Biochemist: What surface does this nanobody cover on its target, a DUF3783 domain-containing protein from Eubacteriales?

The target sequence is: MKETVLLFNIPLRESRLKIGKALLPLNVTVKAVESKYYMESIGYLAGYKEMPAAGGTYDGNELEGEMIVMAGIHSAKVDLVLAALRKAGIPKSCLKAILTDTNRFWSAPRLYEELKKEHDTMSGI

The starting nanobody is: QVQLVESGGGLVQAGGSLRLSCAASGSTSSIYDMGWYRQAPGKQRDFLAVIDNGGGTDYADSVKGRFTISRDNAKNTAYLQMNSLKVEDTAVYYCAARLVYLLDPYYWGQGTQVTVSS

Computed backbone of the complex, before any changes:
């Protein structure tokens, strides 16, 4: 399985290109996910072959903010990816997650809601 | 919220062994990886080993072959088996946990002293 960084709700092409350039030395795949695919599981979007496509088109609301998901990335490389994202101008407010055996079954809106909840809890709000 | 408690530190002769434990409590289902670091007096905190949820591991070159990280997910506990200890391994050893949600840096334990005498 290829090391992959998934981008959700990062609409500016310039931002996506900066991310791609910053991640290039780390030899990871960067994939920007269009909102029409938000009903698919994160695992499917990351290229896990055992994950079936849900099909159809998502027509709900865009995520309330940016989200980035790291799939199949070695633990030792995670810090390098985080540093590269910061160098590319990704703000601290951008929600980020690692794909796990649990959340790989979730849709992007579902994962975003969970990340937002965790963020609010850690911030004391 | 995650709390980490290290144990197993102490005084040992060079060439000896110690096993450190790090018990995690709280929101432990959010933990993605657990790791061990150490800090000698006057030096920066150095990475030693990390283990992820699936048992994947990585080690600093300085400890490969001597240190082994493991975890018991049922007990939410990570272990560092340290063999062939050297005086240079003397340091405070810290457990760290990284959450699935990468908004925060590592959660850290308070550390446990390991002293290796010649």
């Amino acid at each position: 399985m290829k090391e992959t960084v998934l981008l959700f709700n990062i609409p500016l092409r310039e931002s996506r290109l900066k991310i791609g350039k910053a991640l290039l030395p780390l030899n990871v795949t960067v994939k920007a996910v269009e909102s029409k695919y938000y009903m698919e599981s994160i695992g499917y979007l990351a290229g896990y072959k055992e994950m079936p496509a849900a099909g159809g088109t998502y027509d709900g609301n865009e995520l309330e903010g940016e989200m980035i998901v790291m799939a199949g990335i070695h633990s030792a490389k995670v810090d390098l990816v985080l540093a590269a994202l910061r160098k590319a101008g990704i703000p601290k407010s951008c929600l980020k997650a690692i794909l796990t055996d649990t959340n790989r079954f979730w849709s992007a809106p579902r994962l975003y809601e969970e990340l937002k909840k965790e963020h609010d809890t850690m911030s004391g709000i | 919220q995650v709390q980490l408690v290290e144990s197993g530190g102490g005084l040992v002769q060079a060439g000896g062994s110690l096993r450190l434990s790090c018990a995690a409590s709280g929101s432990t289902s959010s933990i993605y990886d657990m790791g061990w670091y150490r800090q000698a007096p006057g030096k920066q905190r150095d990475f030693l080993a990390v283990i992820d949820n699936g048992g994947g591991t990585d080690y600093a070159d300085s400890v490969k072959g001597r240190f082994t990280i493991s975890r018991d997910n049922a007990k939410n506990t990570a272990y560092l088996q340290m063999n062939s200890l050297k005086v240079e391994d003397t340091a405070v050893y810290y457990c760290a946990a990284r959450l699935v949600y990468l908004l925060d840096p590592y959660y850290w334990g308070q550390g446990t002293q390991v002293t290796v005498s010649s």

Structural biologist: It covers a strand running from Leu95 to Ile98, the helix bearing Ser75 and Asp79, and another bearing Leu115, Glu118 and Met122. CDR3 makes most of the contacts. Numbering is sequential along each chain, with no antibody scheme. Every structure and binding outcome here is computed, and none is measured.

Biochemist: With that design as the reference, what does Y101K do?

Structural biologist: Predicted binding is weaker. The binder's Tyr101, in CDR3, rests against the target's Leu115 and Glu118. Lysine could pair with the glutamate but lacks a broad ring to cover the leucine. The variant has no reliable placement on the target, so that explanation is an inference.

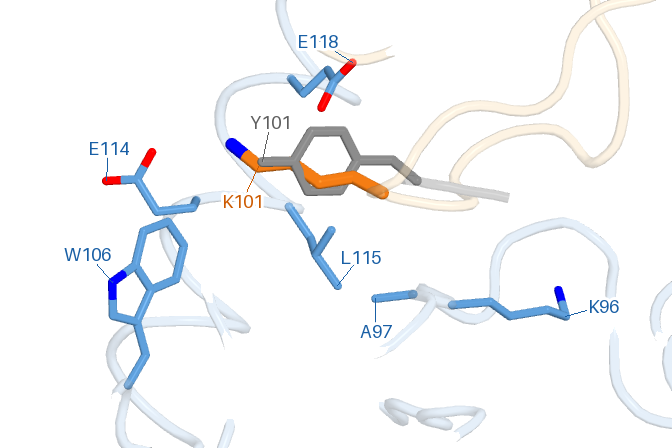
Y101K near target Leu115 and Glu118, with the old side chain gray, the new one orange and target residues blue. These views use one predicted model apiece and draw its polar contacts as dashes; the description keeps to bonds found in a majority of the models.

Biochemist: And R98E+Y101W?

Structural biologist: It is a poorer predicted binder, with no dependable pose. The binder's Arg98, also in CDR3, hydrogen-bonds to the target's Ser75 backbone, touches Val78 and forms a salt bridge with Asp79. Glutamate could repel Asp79, and tryptophan may crowd Tyr101's site, but their effects can't be separated.

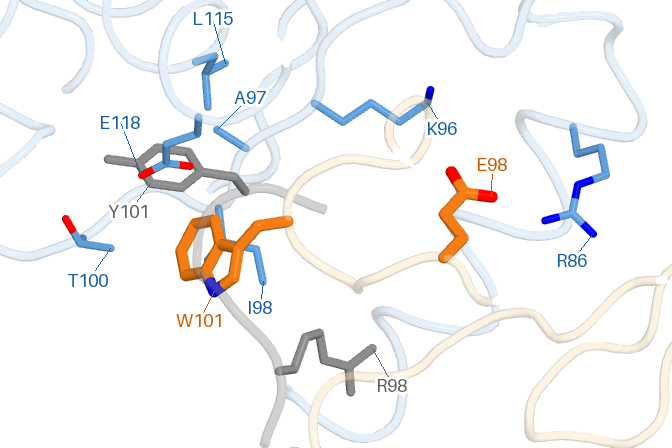
R98E+Y101W, with target residues including Ile98, Leu115 and Glu118.

Biochemist: What about D58F, in CDR2?

Structural biologist: That is predicted to impair binding. The binder's Asp58 lies against the target's Ala76. A nonpolar ring might seem suited to an alanine, yet the complex becomes uncertain, and this contact doesn't explain why.

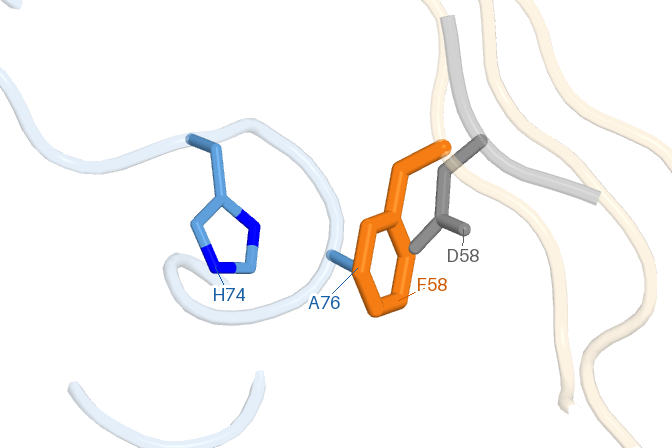
D58F beside target His74 and Ala76.

Biochemist: How does Y32D+D58L fare?

Structural biologist: Predicted binding is weaker, and no clear pose emerges. The binder's Tyr32, in CDR1, covers the target's Ile98, a hydrophobic partner ill suited to aspartate. Leucine also replaces the acid beside Ala76, so either edit could be responsible.

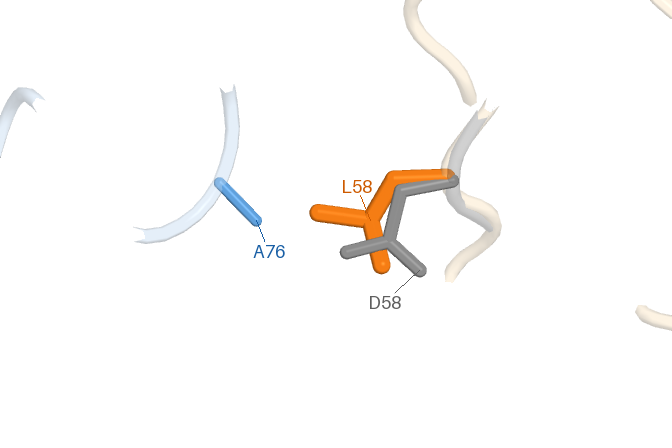
D58L near target Ala76, with the variant overlaid on the reference pose.

Biochemist: What happens with V100T+D104G in CDR3?

Structural biologist: The pair is predicted to impair binding. The binder's Val100 makes a backbone hydrogen bond with the target's Ile98 and touches Thr100, while its Asp104 meets the target's Met122. Threonine adds polarity and glycine adds flexibility, but with the placement uncertain I can't single out either.

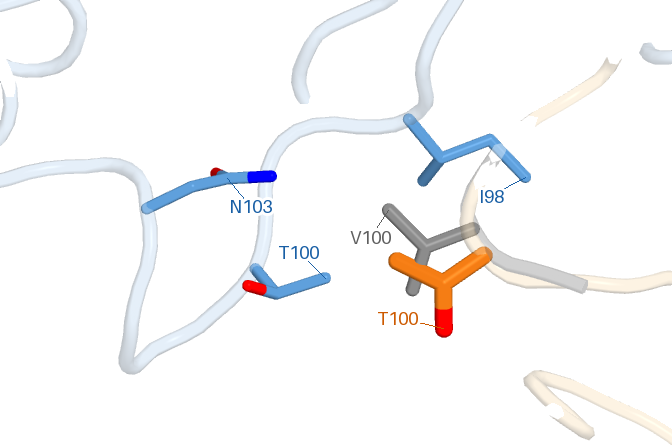
V100T with target Ile98, Thr100 and Asn103.

Biochemist: And Y101F+L102W?

Structural biologist: That gives a poorer predicted binder, without a trustworthy pose. The binder's Leu102 nestles among the target's Met70, Val78, Lys96, Ala97 and Ile98, bonding backbone to backbone with Lys96. Tryptophan may be too bulky there, though the loss of Tyr101's hydroxyl could also matter.

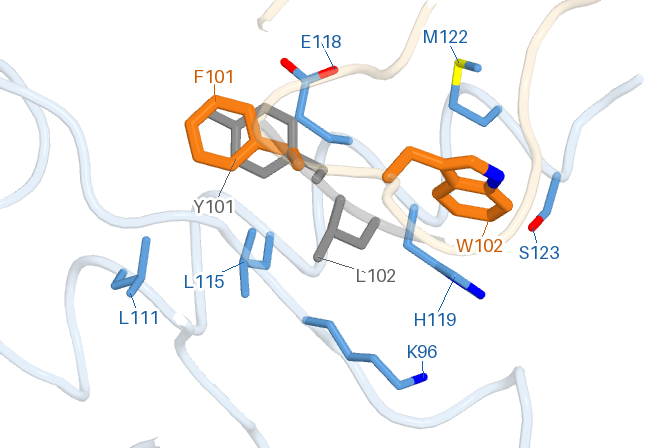
Y101F+L102W near target Lys96, Leu115, Glu118, His119 and Met122.

Biochemist: What does R98T do alone?

Structural biologist: Predicted binding is weaker, and the binder has no settled position. Threonine is short and neutral, so it presumably cannot replace arginine's links to the target's Ser75 and Asp79.

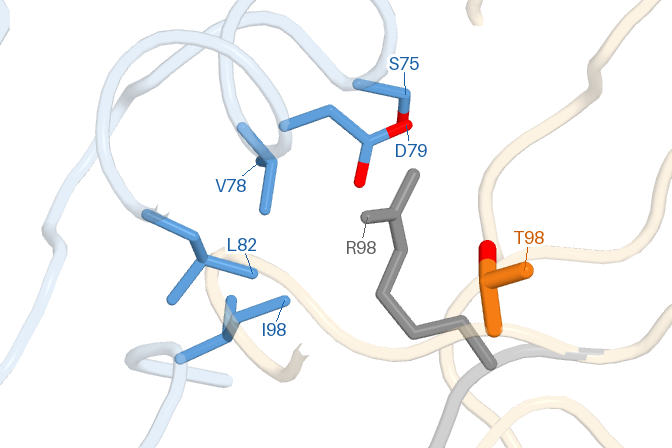
R98T near target Ser75, Val78 and Asp79, superimposed on the reference pose.

Biochemist: How about D58Y+L102H?

Structural biologist: Predicted binding is about the same, so the reference stays. The binder's Tyr58 touches the target's His74 as well as Ala76. His102 leaves leucine's site for the target's Glu118, His119 and Met122, hydrogen-bonding to the backbone of the first two. The binder's Tyr101 gains contacts, while its Leu103 loses the target's His119. Gains and losses may cancel.

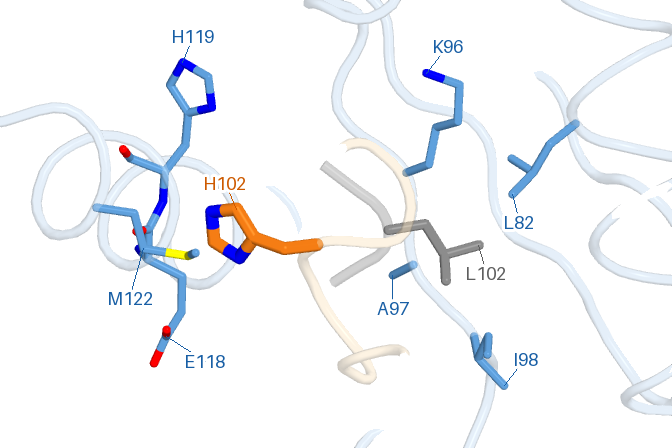
L102H with target Lys96, Ile98, Glu118, His119 and Met122.

Biochemist: And G56S, in CDR2?

Structural biologist: It leaves predicted binding essentially unchanged and isn't kept. Neither glycine nor serine makes a lasting contact with the target.

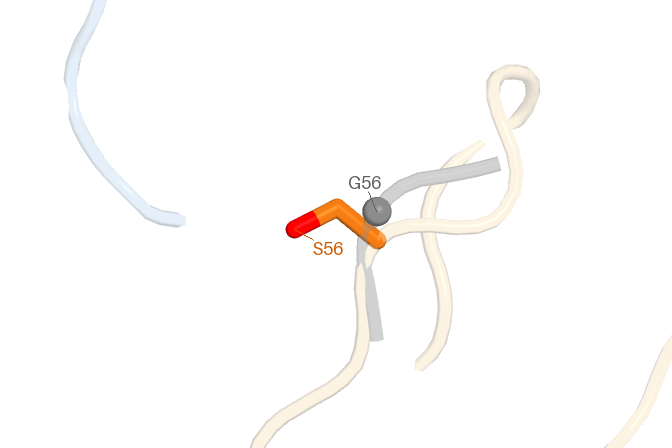
G56S, with no target residue close enough to draw.

Biochemist: What comes of V100G+D104N?

Structural biologist: It is a poorer predicted binder, with an unresolved pose. Glycine removes the side chain that meets the target's Thr100 and may loosen the backbone pairing with Ile98. Asparagine removes a charge beside Met122, and its share is unknown.

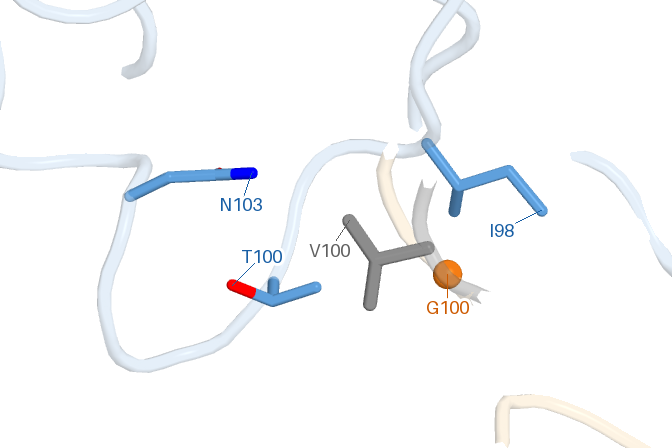
V100G near target Ile98, Thr100 and Asn103.

Biochemist: And R98G?

Structural biologist: This edit is predicted to impair binding, leaving no convincing pose. Nothing remains to reach the target's Ser75, Val78 or Asp79. Together with the threonine result, that suggests the site needs arginine's length and positive charge.

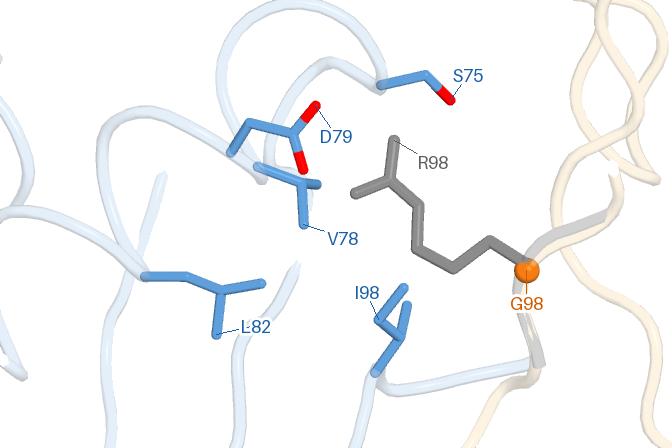
R98G overlaid on the reference pose, beside target Ser75, Val78 and Asp79.

Biochemist: What about V100H?

Structural biologist: Predicted binding is weaker, and the placement is unreliable. Histidine could in principle keep the backbone bond to the target's Ile98, so the side chain probably matters. Valine is compact, nonpolar and inclined to form strands, which may suit this spot beside the target's Thr100.

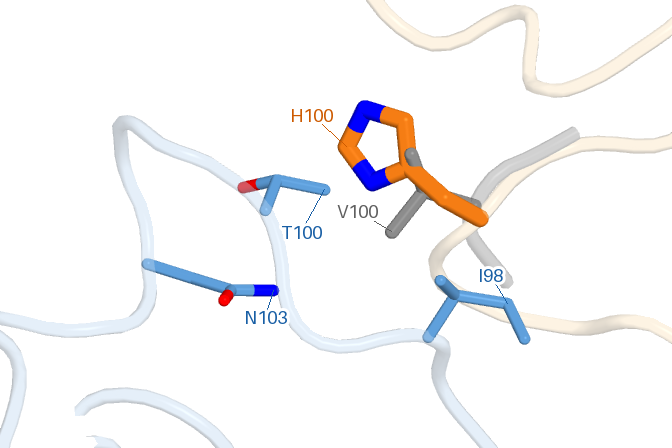
V100H with target Ile98, Thr100 and Asn103.

Biochemist: What does L99R+L103P do to CDR3?

Structural biologist: Predicted binding is stronger, and this becomes the reference. The binder's Leu99 only grazes the target's Met122, whereas Arg99 lies against it and forms a salt bridge with Glu118. Pro103 trades leucine's target partners, Leu95, His119 and Met122, for Leu82, Lys96 and Ile98.

The neighbors rearrange too. The binder's Leu102 moves over to the target's Leu95, Leu115, Glu118, His119 and Met122, keeping its backbone bond to Lys96. Its Tyr101 gains the target's Ala97 and Trp106, plus a hydrogen bond to Asn103. Proline may stiffen the loop in this arrangement, but neither edit can take the credit alone.

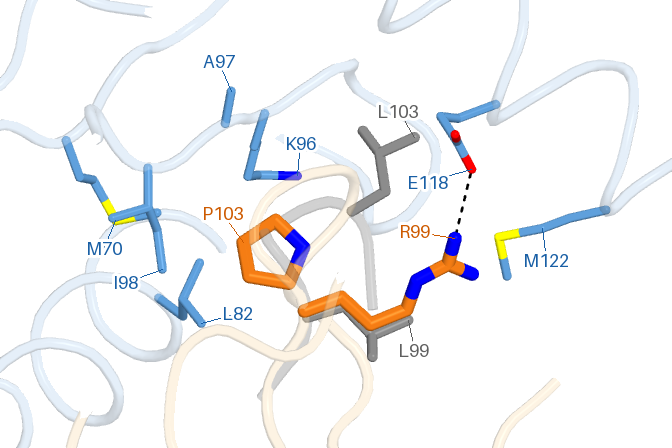
L99R+L103P near target Leu82, Lys96, Ile98, Glu118 and Met122, with the old binder laid onto the new pose.

Biochemist: From there, how does Y32N+L102Y do?

Structural biologist: It is a poorer predicted binder. The binder's Asn32 still touches the target's Ile98, though with a smaller side chain. Tyr102 keeps most of leucine's contacts but loses the target's Leu115. The binder's Tyr101 also loses Trp106, while its Pro103 gains Met70. The larger ring may disturb the loop's fit, or the missing ring at 32 may matter.

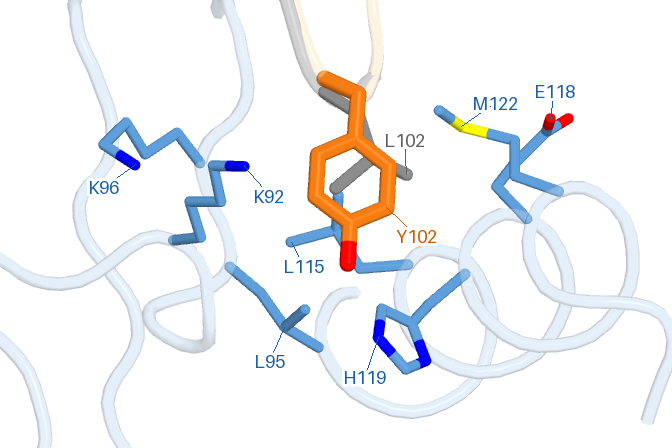
L102Y among target Leu95, Leu115, Glu118, His119 and Met122.

Biochemist: And D104N by itself?

Structural biologist: Predicted binding is much weaker, with no credible pose. In this reference, the binder's Asp104 touches the target's Leu82 and forms a salt bridge with Arg86. Asparagine keeps the bulk without the charge, which may be a poor trade in that spot.

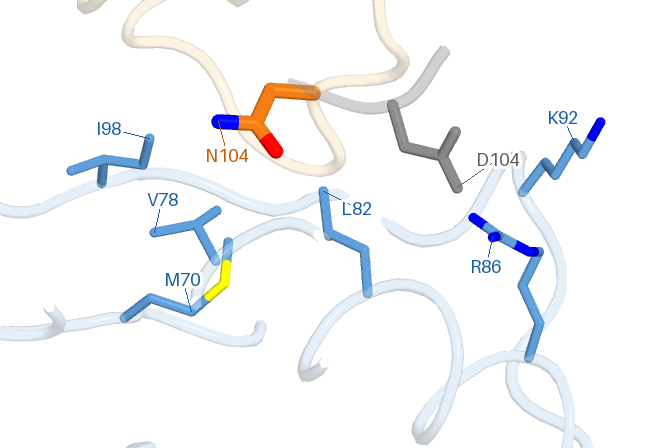
D104N near target Leu82 and Arg86, with the variant placed on the reference pose.

Biochemist: What does G56S do in this background?

Structural biologist: Here it is predicted to improve binding, and it joins the reference. The binder's residue 56 still has no persistent target contact, so contacts explain neither the gain nor the difference from the earlier round.

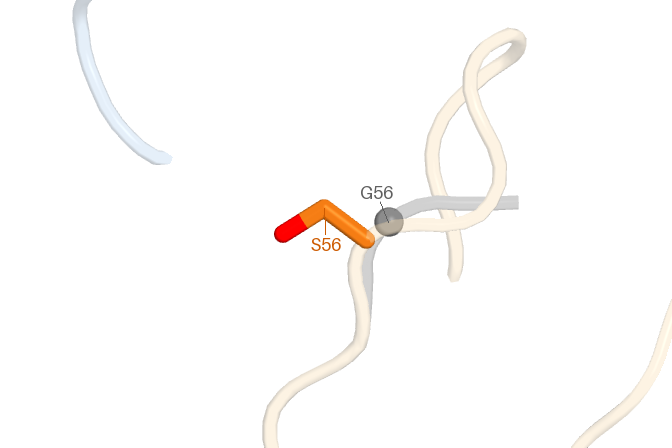
G56S, with no target residue within drawing range.

Biochemist: How does D33N+V100Q turn out?

Structural biologist: It is a far poorer predicted binder. In CDR1, Asn33 keeps aspartate's hydrogen bond to the target's Ser75 but not its close packing. Gln100 retains the backbone bond to Ile98 and adds hydrogen bonds to the target's Asn103 and Glu118, losing Thr100. The pose shifts, however: the binder's Arg98 loses the target's Ser75 and Val78, and its Arg99 loses Met122. The new bonds apparently don't compensate.

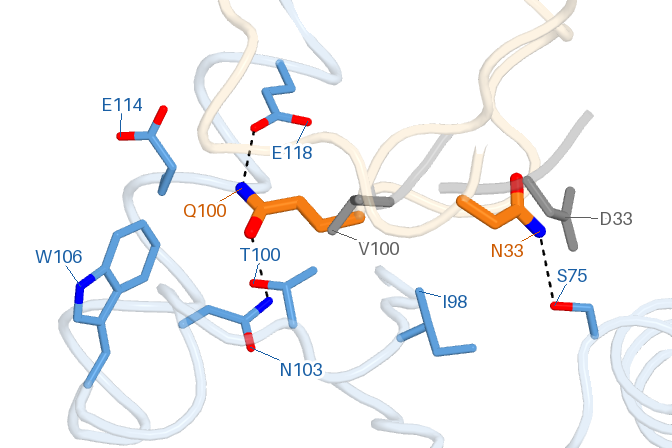
D33N+V100Q with target Ser75, Ile98, Thr100, Asn103 and Glu118.

Biochemist: And D104G+Y107H?

Structural biologist: Predicted binding is stronger, so both edits are kept. The binder's Gly104 gives up the salt bridge to the target's Arg86 and only brushes Asp79 and Leu82. His107, also in CDR3, loses tyrosine's faint contact with Met122, while the binder's Asn53 gains the target's Thr100.

The salt bridge is therefore dispensable in this combination. Glycine might let the loop turn in a way asparagine cannot, but the contacts don't explain the gain. D104G also appeared in a weaker pair with V100T, and it is never isolated.

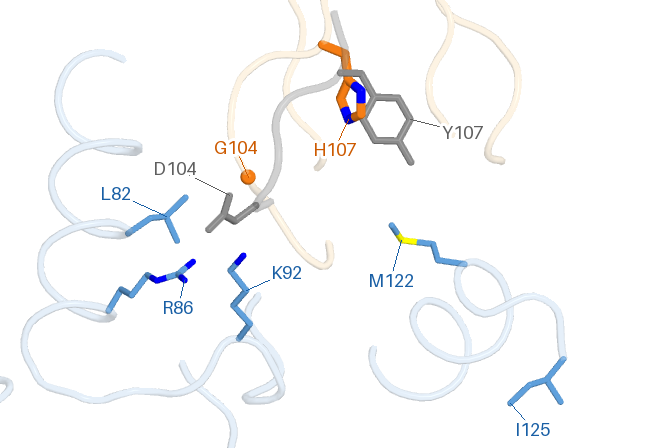
D104G+Y107H near target Leu82, Arg86 and Met122.

Biochemist: Which design is best overall?

Structural biologist: The one carrying G56S+L99R+L103P+D104G+Y107H. It is a far better predicted binder than the start, with a confidently modelled interface.

Its sequence is: QVQLVESGGGLVQAGGSLRLSCAASGSTSSIYDMGWYRQAPGKQRDFLAVIDNGGSTDYADSVKGRFTISRDNAKNTAYLQMNSLKVEDTAVYYCAARRVYLPGPYHWGQGTQVTVSS

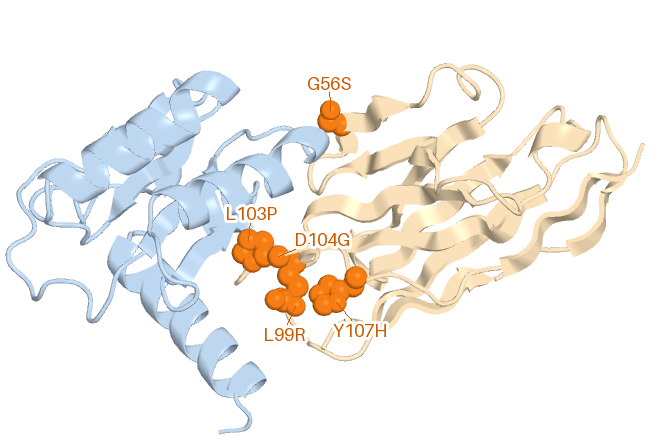
The final complex, with the target pale blue, the binder pale orange and side chains differing from the start as orange spheres.

Biochemist: So what does this target want from a binder?

Structural biologist: The predictions favor a CDR3 that pairs with the target's strand at Lys96 and Ile98 and spreads onto the helices either side. That means Arg98 reaching the target's Ser75 and Asp79, a compact valine at 100, Tyr101 covering Leu115 and bonding to Asn103, and Leu102 against Leu95, His119 and Met122. In CDR1, Tyr32 covers the target's Ile98 and Asp33 bonds to Ser75.

They also favor Arg99 together with Pro103, although Arg99's final contact is with the target's Met122, without the Glu118 salt bridge. Ser56 and the Gly104 and His107 pair help for unclear reasons.

They disfavor shortening the binder's Arg98, or placing phenylalanine at 58, histidine at 100, lysine at 101 or asparagine at 104. Large aromatics at 102 are suspect, though seen only in paired edits. Extra hydrogen bonds don't ensure stronger predicted binding when existing anchors are displaced.